Engineer: The target is a ricin B lectin domain-containing protein from Glycomyces, possibly a single domain of it: MAGGFRTGTRPSFNLKFKLPFVDIEVIDIAGYAALRKGAPVAGPFMLVERASGYALETDARAQPFTRPVLGTAHGGLGQQWGFRRPVSKSDEFTILSVVNGMALDATTVDATVPAGNGAPLVLYEEHAKPWQRWETQPVPDGIGWMITSVHNGHVIDCTPVPQPGKELVWMWERNGLAHQQFLILPIGRVPR

The starting minibinder is: MSKEFEKILEKFLKELEDAFKKAMKDDDDFPSDDDDIDEDWEEFKEGLKQFRQFFKLNFKRLKK

Computed backbone of the complex, before any changes:
Amino acid sequence: MAGGFRTGTRPSFNLKFKLPFVDIEVIDIAGYAALRKGAPVAGPFMLVERASGYALETDARAQPFTRPVLGTAHGGLGQQWGFRRPVSKSDEFTILSVVNGMALDATTVDATVPAGNGAPLVLYEEHAKPWQRWETQPVPDGIGWMITSVHNGHVIDCTPVPQPGKELVWMWERNGLAHQQFLILPIGRVPR
Amino acid sequence: MSKEFEKILEKFLKELEDAFKKAMKDDDDFPSDDDDIDEDWEEFKEGLKQFRQFFKLNFKRLKK
């Protein structure tokens, strides 16, 4: 997403809205523009898989290598993700769980098995090496994003028929289908 | 999606739009050139499309 919204130096748009049908009381719509403008920190965002409408989710008890799941969207802390740029103004960022502080990790460890379709997406301590760095690309119809691993160009992919609470999220070669597309929804405050 | 849901959704999206415009006006310390303002507005409109899609996808689940 390209654009000119200023970040990091603007007053917080800490507007309190009650989203219809979802119990979220705080929306910071400036966080969306902050992500696009290359701010060092943006969010939090809810990451909603576009085929199913479920949100990427974890919880406070997750351990390293725990796989995030899809859950019914409610915007709670386990569905909130912060984006951090380890290099100023880079198009690359780490994606951190608000509830547990760990980073989305495309897993590279298995140098003995080539990273292929179905490789796990996991949570791990943030280190910002290539398999924890992500880029976003707009989807062709302009509604959402593909979330692409800097490591090998695979994207976050979900099963076409997801069931909440199951490990149905992994890394896959880009195919442009809706189960590889995410809505990135600002649902919290931008840190000052 | 029912007509009532559509009205609630449109009202909510309008409130977000109005809040955004107000915030851009009240930011006197950061006047942007016209190009920056137009880009911010276009980005906000793209965000509104994402919220609309989110509600479309989740309408039936939220009413259960």

Analyst: All structures and binding outcomes here come from computational prediction, not measurement.

Engineer: Would you expect F20H/L62F to loosen this binder's hold on the target?

Analyst: Yes, the predicted hold is far looser, so the starting design remains the reference. Binder F20, in the first helix, lies against target I29, and L62, in the tail, meets target F21 and V22. Histidine is more polar than the ring it replaces, and phenylalanine is bulkier than leucine. The variant has no reliable placement on the target, and either mutation could be responsible.

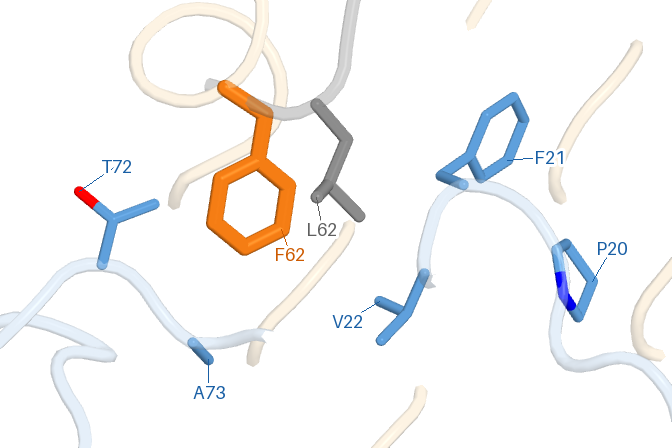
L62F overlaid on the reference pose near target F21 and V22, with the old side chain gray, the new one orange and target residues blue. Only one of the repeated predictions is pictured each time, with dashes for its possible hydrogen bonds; only those that persist from model to model count as bonds in the text.

Engineer: Say what D36E/F51Y does to the interaction with the target.

Analyst: Nothing notable; the predicted interaction holds, and the reference stays. In the binder's connecting loop, position 36 loses its salt bridge to target R6. In the second helix, Y51 keeps the phenylalanine's contacts with target L185 and P186, reaches V26 and hydrogen-bonds to the P186 backbone. These changes may cancel, or each may matter little.

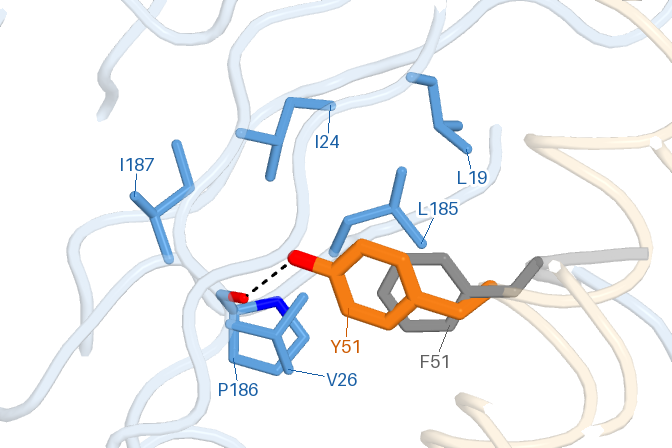
F51Y beside target V26, L185 and P186.

Engineer: If the E15K/A19V/F55E variant were made, would it lose grip on the target?

Analyst: Yes, its predicted grip is far weaker, with no dependable binding position, and it is dropped. In the reference, binder E15 grazes target F17, A19 sits against that same ring, and F55 covers target L19 and P20. Putting a charged glutamate on that greasy patch is a plausible cause, though valine could also crowd F17.

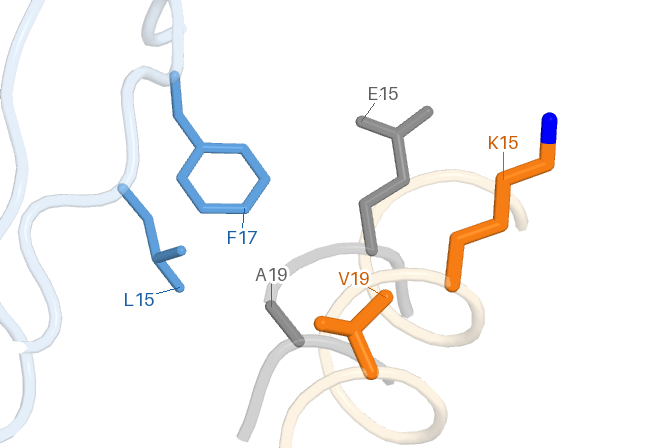
A19V and E15K overlaid on the reference pose near target L15 and F17.

Engineer: Does F20L/F30Y strengthen how the binder holds onto the target?

Analyst: No, predicted binding gets much weaker, and the reference stands. Leucine offers target I29 less surface than binder F20 does, while tyrosine adds a hydroxyl where loop residue F30 meets target T9, R10 and P11. Both mutations look conservative, and those contacts do not explain why the complex becomes so uncertain.

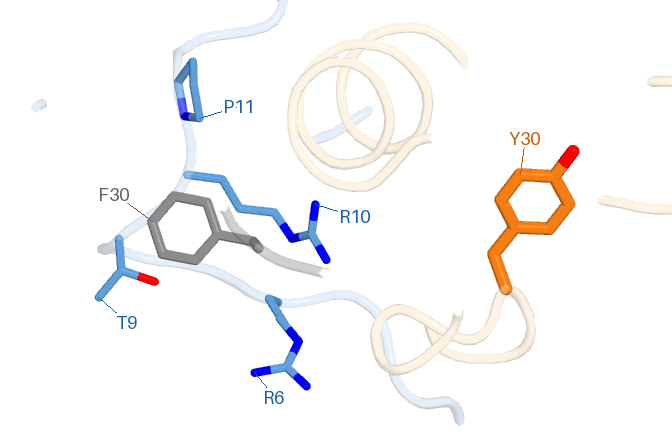
F30Y overlaid on the reference pose near target T9, R10 and P11.

Engineer: Should F5A/Q50V be considered a downgrade from the reference?

Analyst: No, it is predicted to be essentially a lateral move, so it isn't kept. Alanine gives up binder F5's contact with target F21, which binder F55 now touches. V50 cannot make glutamine's hydrogen bonds to target Y32 and the I184 backbone, but it keeps contact with Y32 and L183 and adds L185. Nonpolar contact may be making up for the lost bonds.

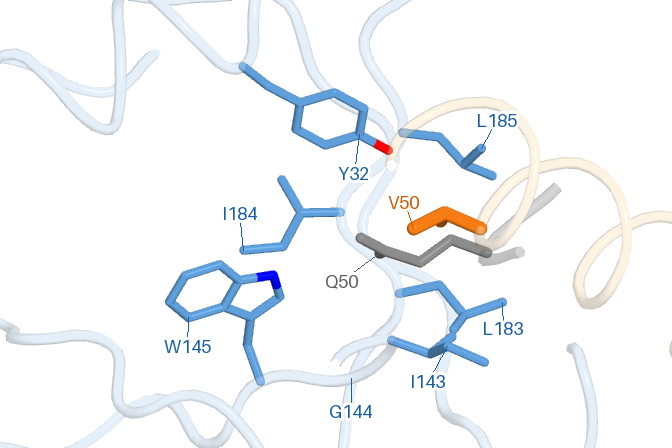
Q50V among target Y32, L183, I184 and L185.

Engineer: Predict the consequence of F5W/M24W/F54W for target engagement.

Analyst: Probably weaker engagement, with no trustworthy pose, so we keep the reference. There, binder F5 touches target F21, M24 only brushes target R10, and F54 nestles among target M46, V48, A73 and L185. That hydrophobic pocket may be too small for tryptophan, but the other substitutions add bulk too.

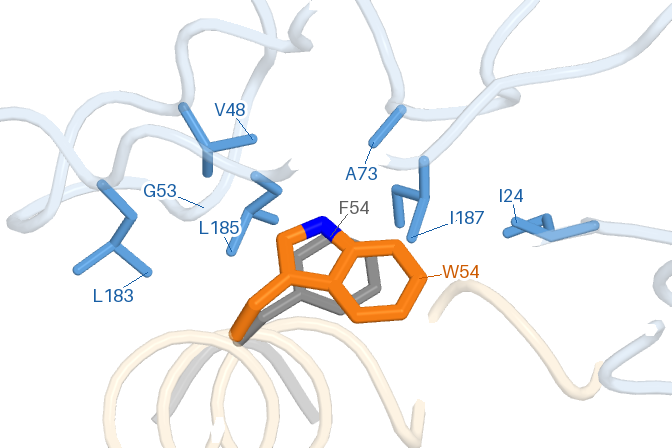
F54W near target V48, A73 and L185.

Engineer: Would you expect A23T/D26E/Q53E to loosen the hold?

Analyst: No, the predicted hold tightens, and this becomes the reference. Binder E53 keeps glutamine's contacts with target I143 and L183 and adds a salt bridge to target R50. Glutamate has nearly the same shape as glutamine but complements the arginine's charge, which makes it the likeliest contributor, though it is not isolated. T23 loses alanine's contact with target F13, and position 26 makes no lasting contact either way. Elsewhere, binder E43 switches its salt bridge from target R36 to K37.

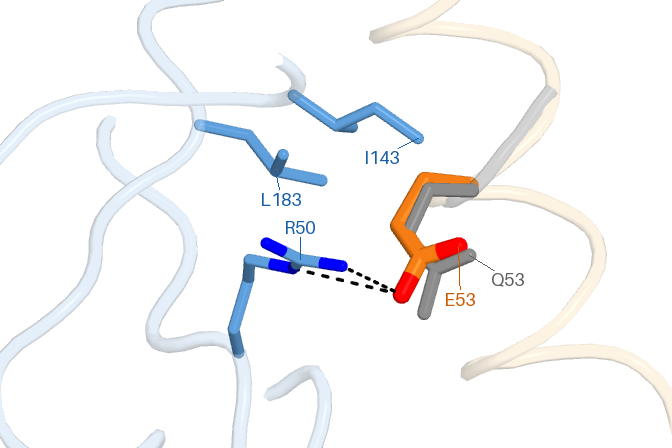
Q53E beside target R50, I143 and L183.

Engineer: Say what Q50L/F51D does to the interaction.

Analyst: It greatly loosens the predicted interaction, leaving no settled pose, and is discarded. Binder Q50 hydrogen-bonds to the target's I184 backbone, and F51 is now surrounded by target L19, V26, I29, L185 and P186. Since the earlier valine variant tolerates losing that bond, I suspect the aspartate more: burying a charge among nonpolar side chains is costly.

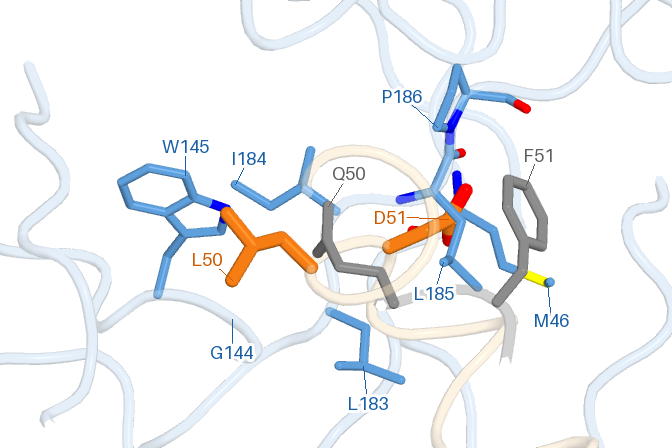
F51D and Q50L overlaid on the reference pose near target L183, I184, L185 and P186.

Engineer: If F20L/E53R were made, would it lose grip?

Analyst: Yes, the modelled grip loosens sharply, and the reference is unchanged. Arginine at binder position 53 would replace the salt bridge to target R50 with a meeting of like charges. But F20L, which alters a residue now touching target F13, also appears in an earlier poor variant. With no credible pose, I can't apportion the loss.

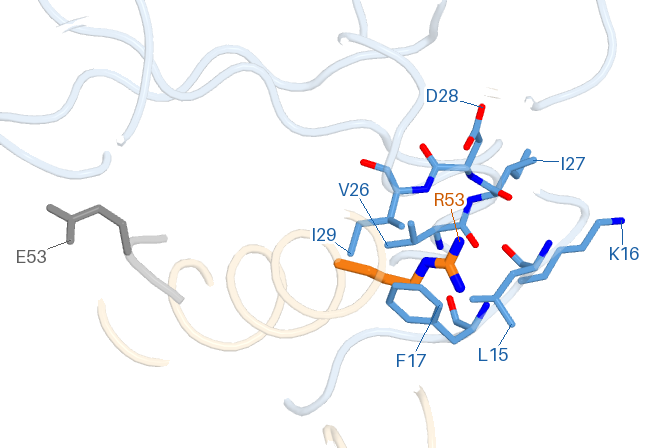
E53R overlaid on the reference pose, with target F17, V26 and I29 among the residues drawn.

Engineer: Does F12W/E39F/F44L strengthen the hold?

Analyst: No, binding is predicted to be far weaker, and these are not carried forward. Binder F12 fits against target F17, L19 and P20, E39 forms a salt bridge with target K37, and F44 rests on target I29. The variant enlarges one ring, removes the charge and trades the other ring for leucine. Disturbed hydrophobic fit could be the cause, but its placement is too uncertain to tell.

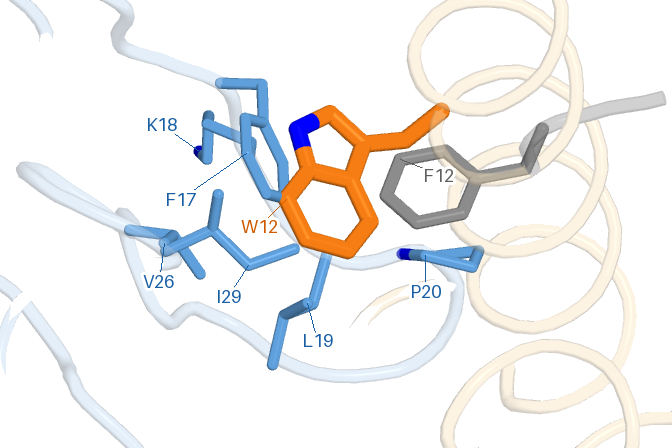
F12W overlaid on the reference pose near target F17, L19 and P20.

Engineer: We would like to know whether L48F/F54K is a downgrade.

Analyst: Yes, a large predicted downgrade, with no well-defined complex, so the reference stays. Phenylalanine adds bulk where binder L48 meets target I29. Lysine brings a charge to the pocket that binder F54 fills, lined by target M46, V48, A73 and L185. None of those side chains can neutralize it, so F54K is the stronger suspect.

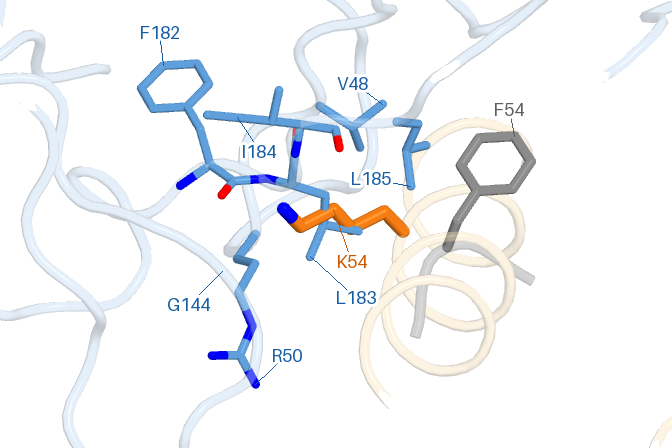
F54K overlaid on the reference pose near target V48, L183 and L185.

Engineer: Predict the consequence of F20N/E43Y/L62I for engagement.

Analyst: Probably no change, and the reference is retained. Binder N20 loses the contact with target F13. Y43 gives up the salt bridge to target K37 and lies along A33, R36 and K37, while position 62 shifts from target V22 to F21. Position 20 apparently does not require a ring, at least in this combination, so the earlier losses with histidine and leucine cannot simply be put down to removing phenylalanine.

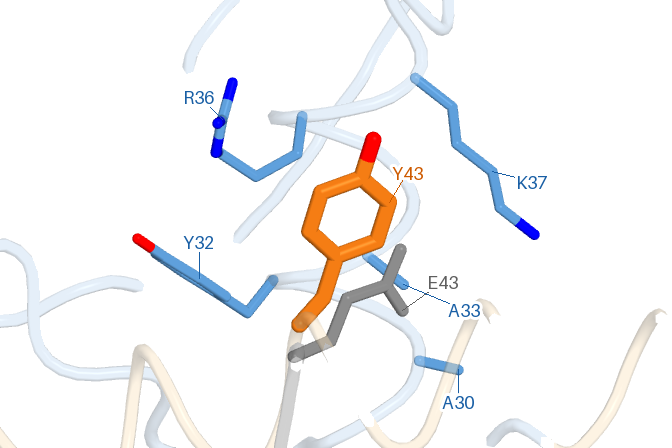
E43Y beside target A33, R36 and K37.

Engineer: Would you expect E43S/F51L to loosen the hold?

Analyst: No, it is predicted to tighten, making this the new reference. Binder S43 sits against target A33 and R36, without the salt bridge to K37. L51 keeps target L19 and L185, loses V26, I29 and P186, and gains I187. Binder E46 and Q50 both gain hydrogen bonds to target Y32. Smaller side chains may let the second helix seat better, though neither mutation can be credited alone.

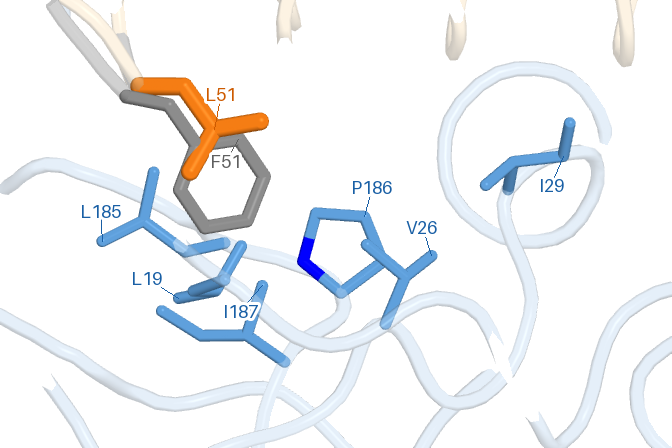
F51L near target L19, L185 and I187.

Engineer: Say what S43Q/F54I/L62R does to the interaction.

Analyst: The predicted interaction becomes much looser, with no convincing pose, and the variant is set aside. Glutamine needs more room than binder S43 beside target A33 and R36, and arginine puts a charge where L62 touches target V22. Isoleucine is still hydrophobic, but may not fill the space among target V48, A73, L185 and I187 as F54's flat ring does.

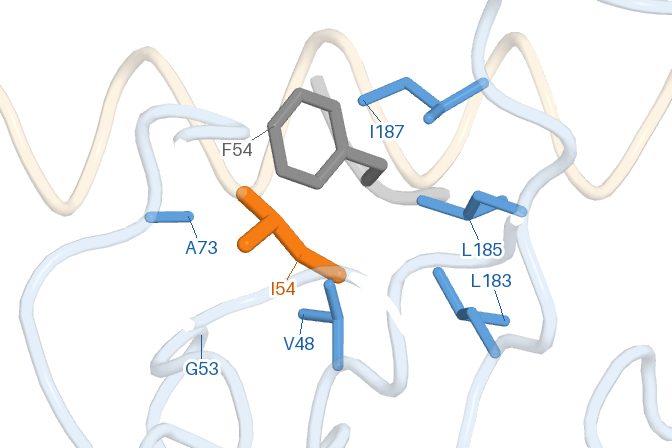
F54I near target V48, A73, L185 and I187.

Engineer: If E39L/E46D were made, would it lose grip?

Analyst: No, its predicted grip tightens, and it takes over as the reference. Binder E39 has no persistent contact by now, whereas L39 settles against target A33 and A34. Nearby, binder I37 gains contact with target K37, G38 and A39. The shorter D46 still touches target Y32 but loses its hydrogen bond there and its salt bridge to R36, and binder D40 loses its bridge to K37. I infer that the loop's new nonpolar contacts outweigh those polar losses.

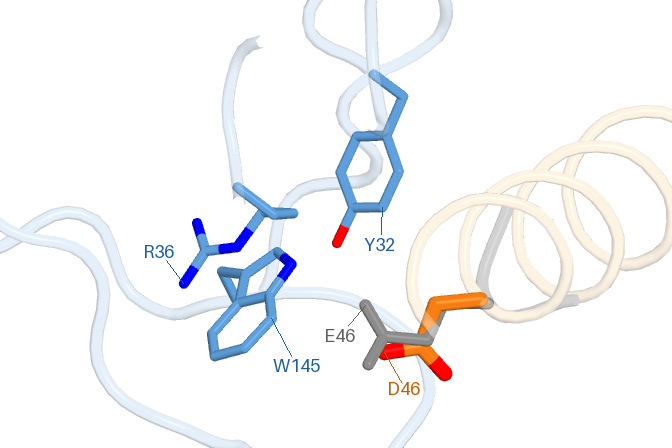
E46D near target Y32, R36 and W145.

Engineer: Does E15Q/F44Y strengthen the hold?

Analyst: No, predicted binding gets weaker, so the reference stands. Binder Q15 makes fuller contact with target F17, and Y44 reaches target A30 and A33 as well as I29. Binder D40 also regains its salt bridge. The added contacts do not explain the decline, although tyrosine's hydroxyl may be poorly accommodated on that nonpolar surface.

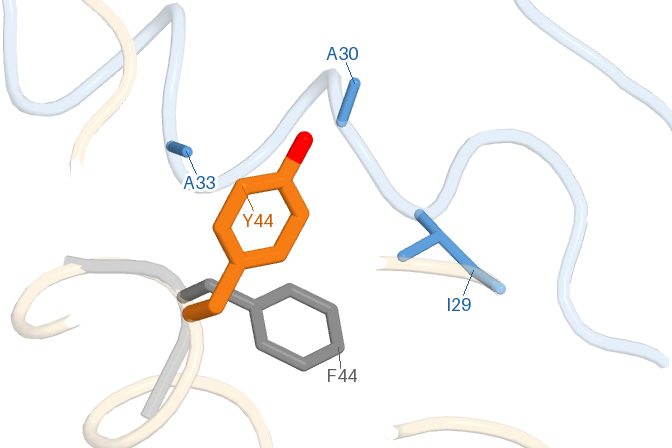
F44Y beside target I29, A30 and A33.

Engineer: Should E15K/F30R/P31I be considered a downgrade?

Analyst: No, the prediction is about level, and the reference stays. Binder position 15 only skims target F17 with either charge, and loop positions 30 and 31 have no stable target contact before or after, which may explain their tolerance. This also suggests that A19V or F55E, more than E15K, accounts for the earlier loss with that trio.

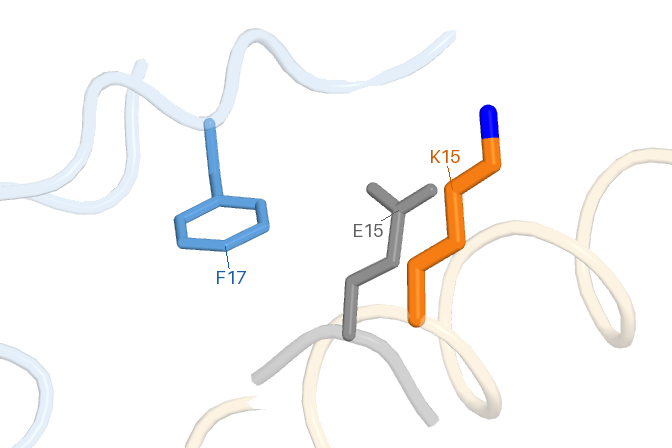
E15K beside target F17.

Engineer: Which design comes out best overall?

Analyst: The one carrying A23T/D26E/E39L/E43S/E46D/F51L/Q53E. It is predicted to bind far better than the starting design, with a confidently modelled interface. Its sequence is: MSKEFEKILEKFLKELEDAFKKTMKEDDDFPSDDDDIDLDWESFKDGLKQLREFFKLNFKRLKK

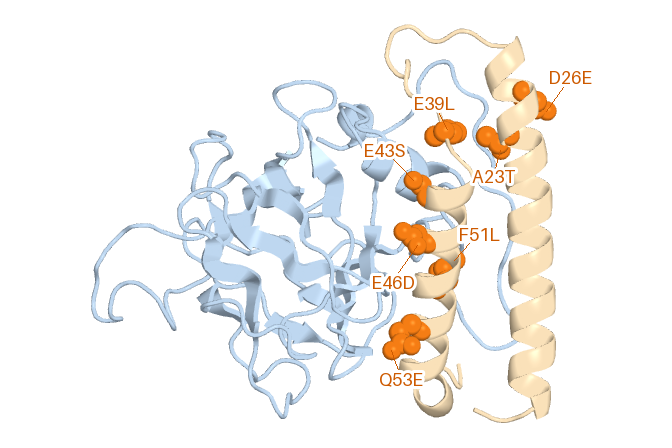
The whole final complex, with the target pale blue, the binder pale orange and side chains that differ from the start as orange spheres.

Engineer: What does this target want from a binder?

Analyst: The predictions favor broad hydrophobic coverage with a few well-placed polar groups. On the binder's first helix, F12, L16 and A19 cover target F17. On the second, F44 meets target I29, L51 meets L185 and I187, F55 meets L19, and F54 occupies the pocket around V48, A73 and L185. Every variant replacing F54 fares worse, although each carries other mutations too.

They also favor an acid at binder position 53 facing target R50, leucine at 39 against target A33 and A34, and a small residue at 43, each gained alongside other changes. Binder Q50, N58 and R61 supply hydrogen bonds to the target backbone, though Q50's appears replaceable.

The predictions argue against charges at binder positions 51, 54 and 55, and suggest caution with larger rings at 12, 44 and 54. Extra contacts alone do not ensure better predicted binding, and salt bridges to target R36 and K37 seem expendable when nonpolar residues fit well nearby.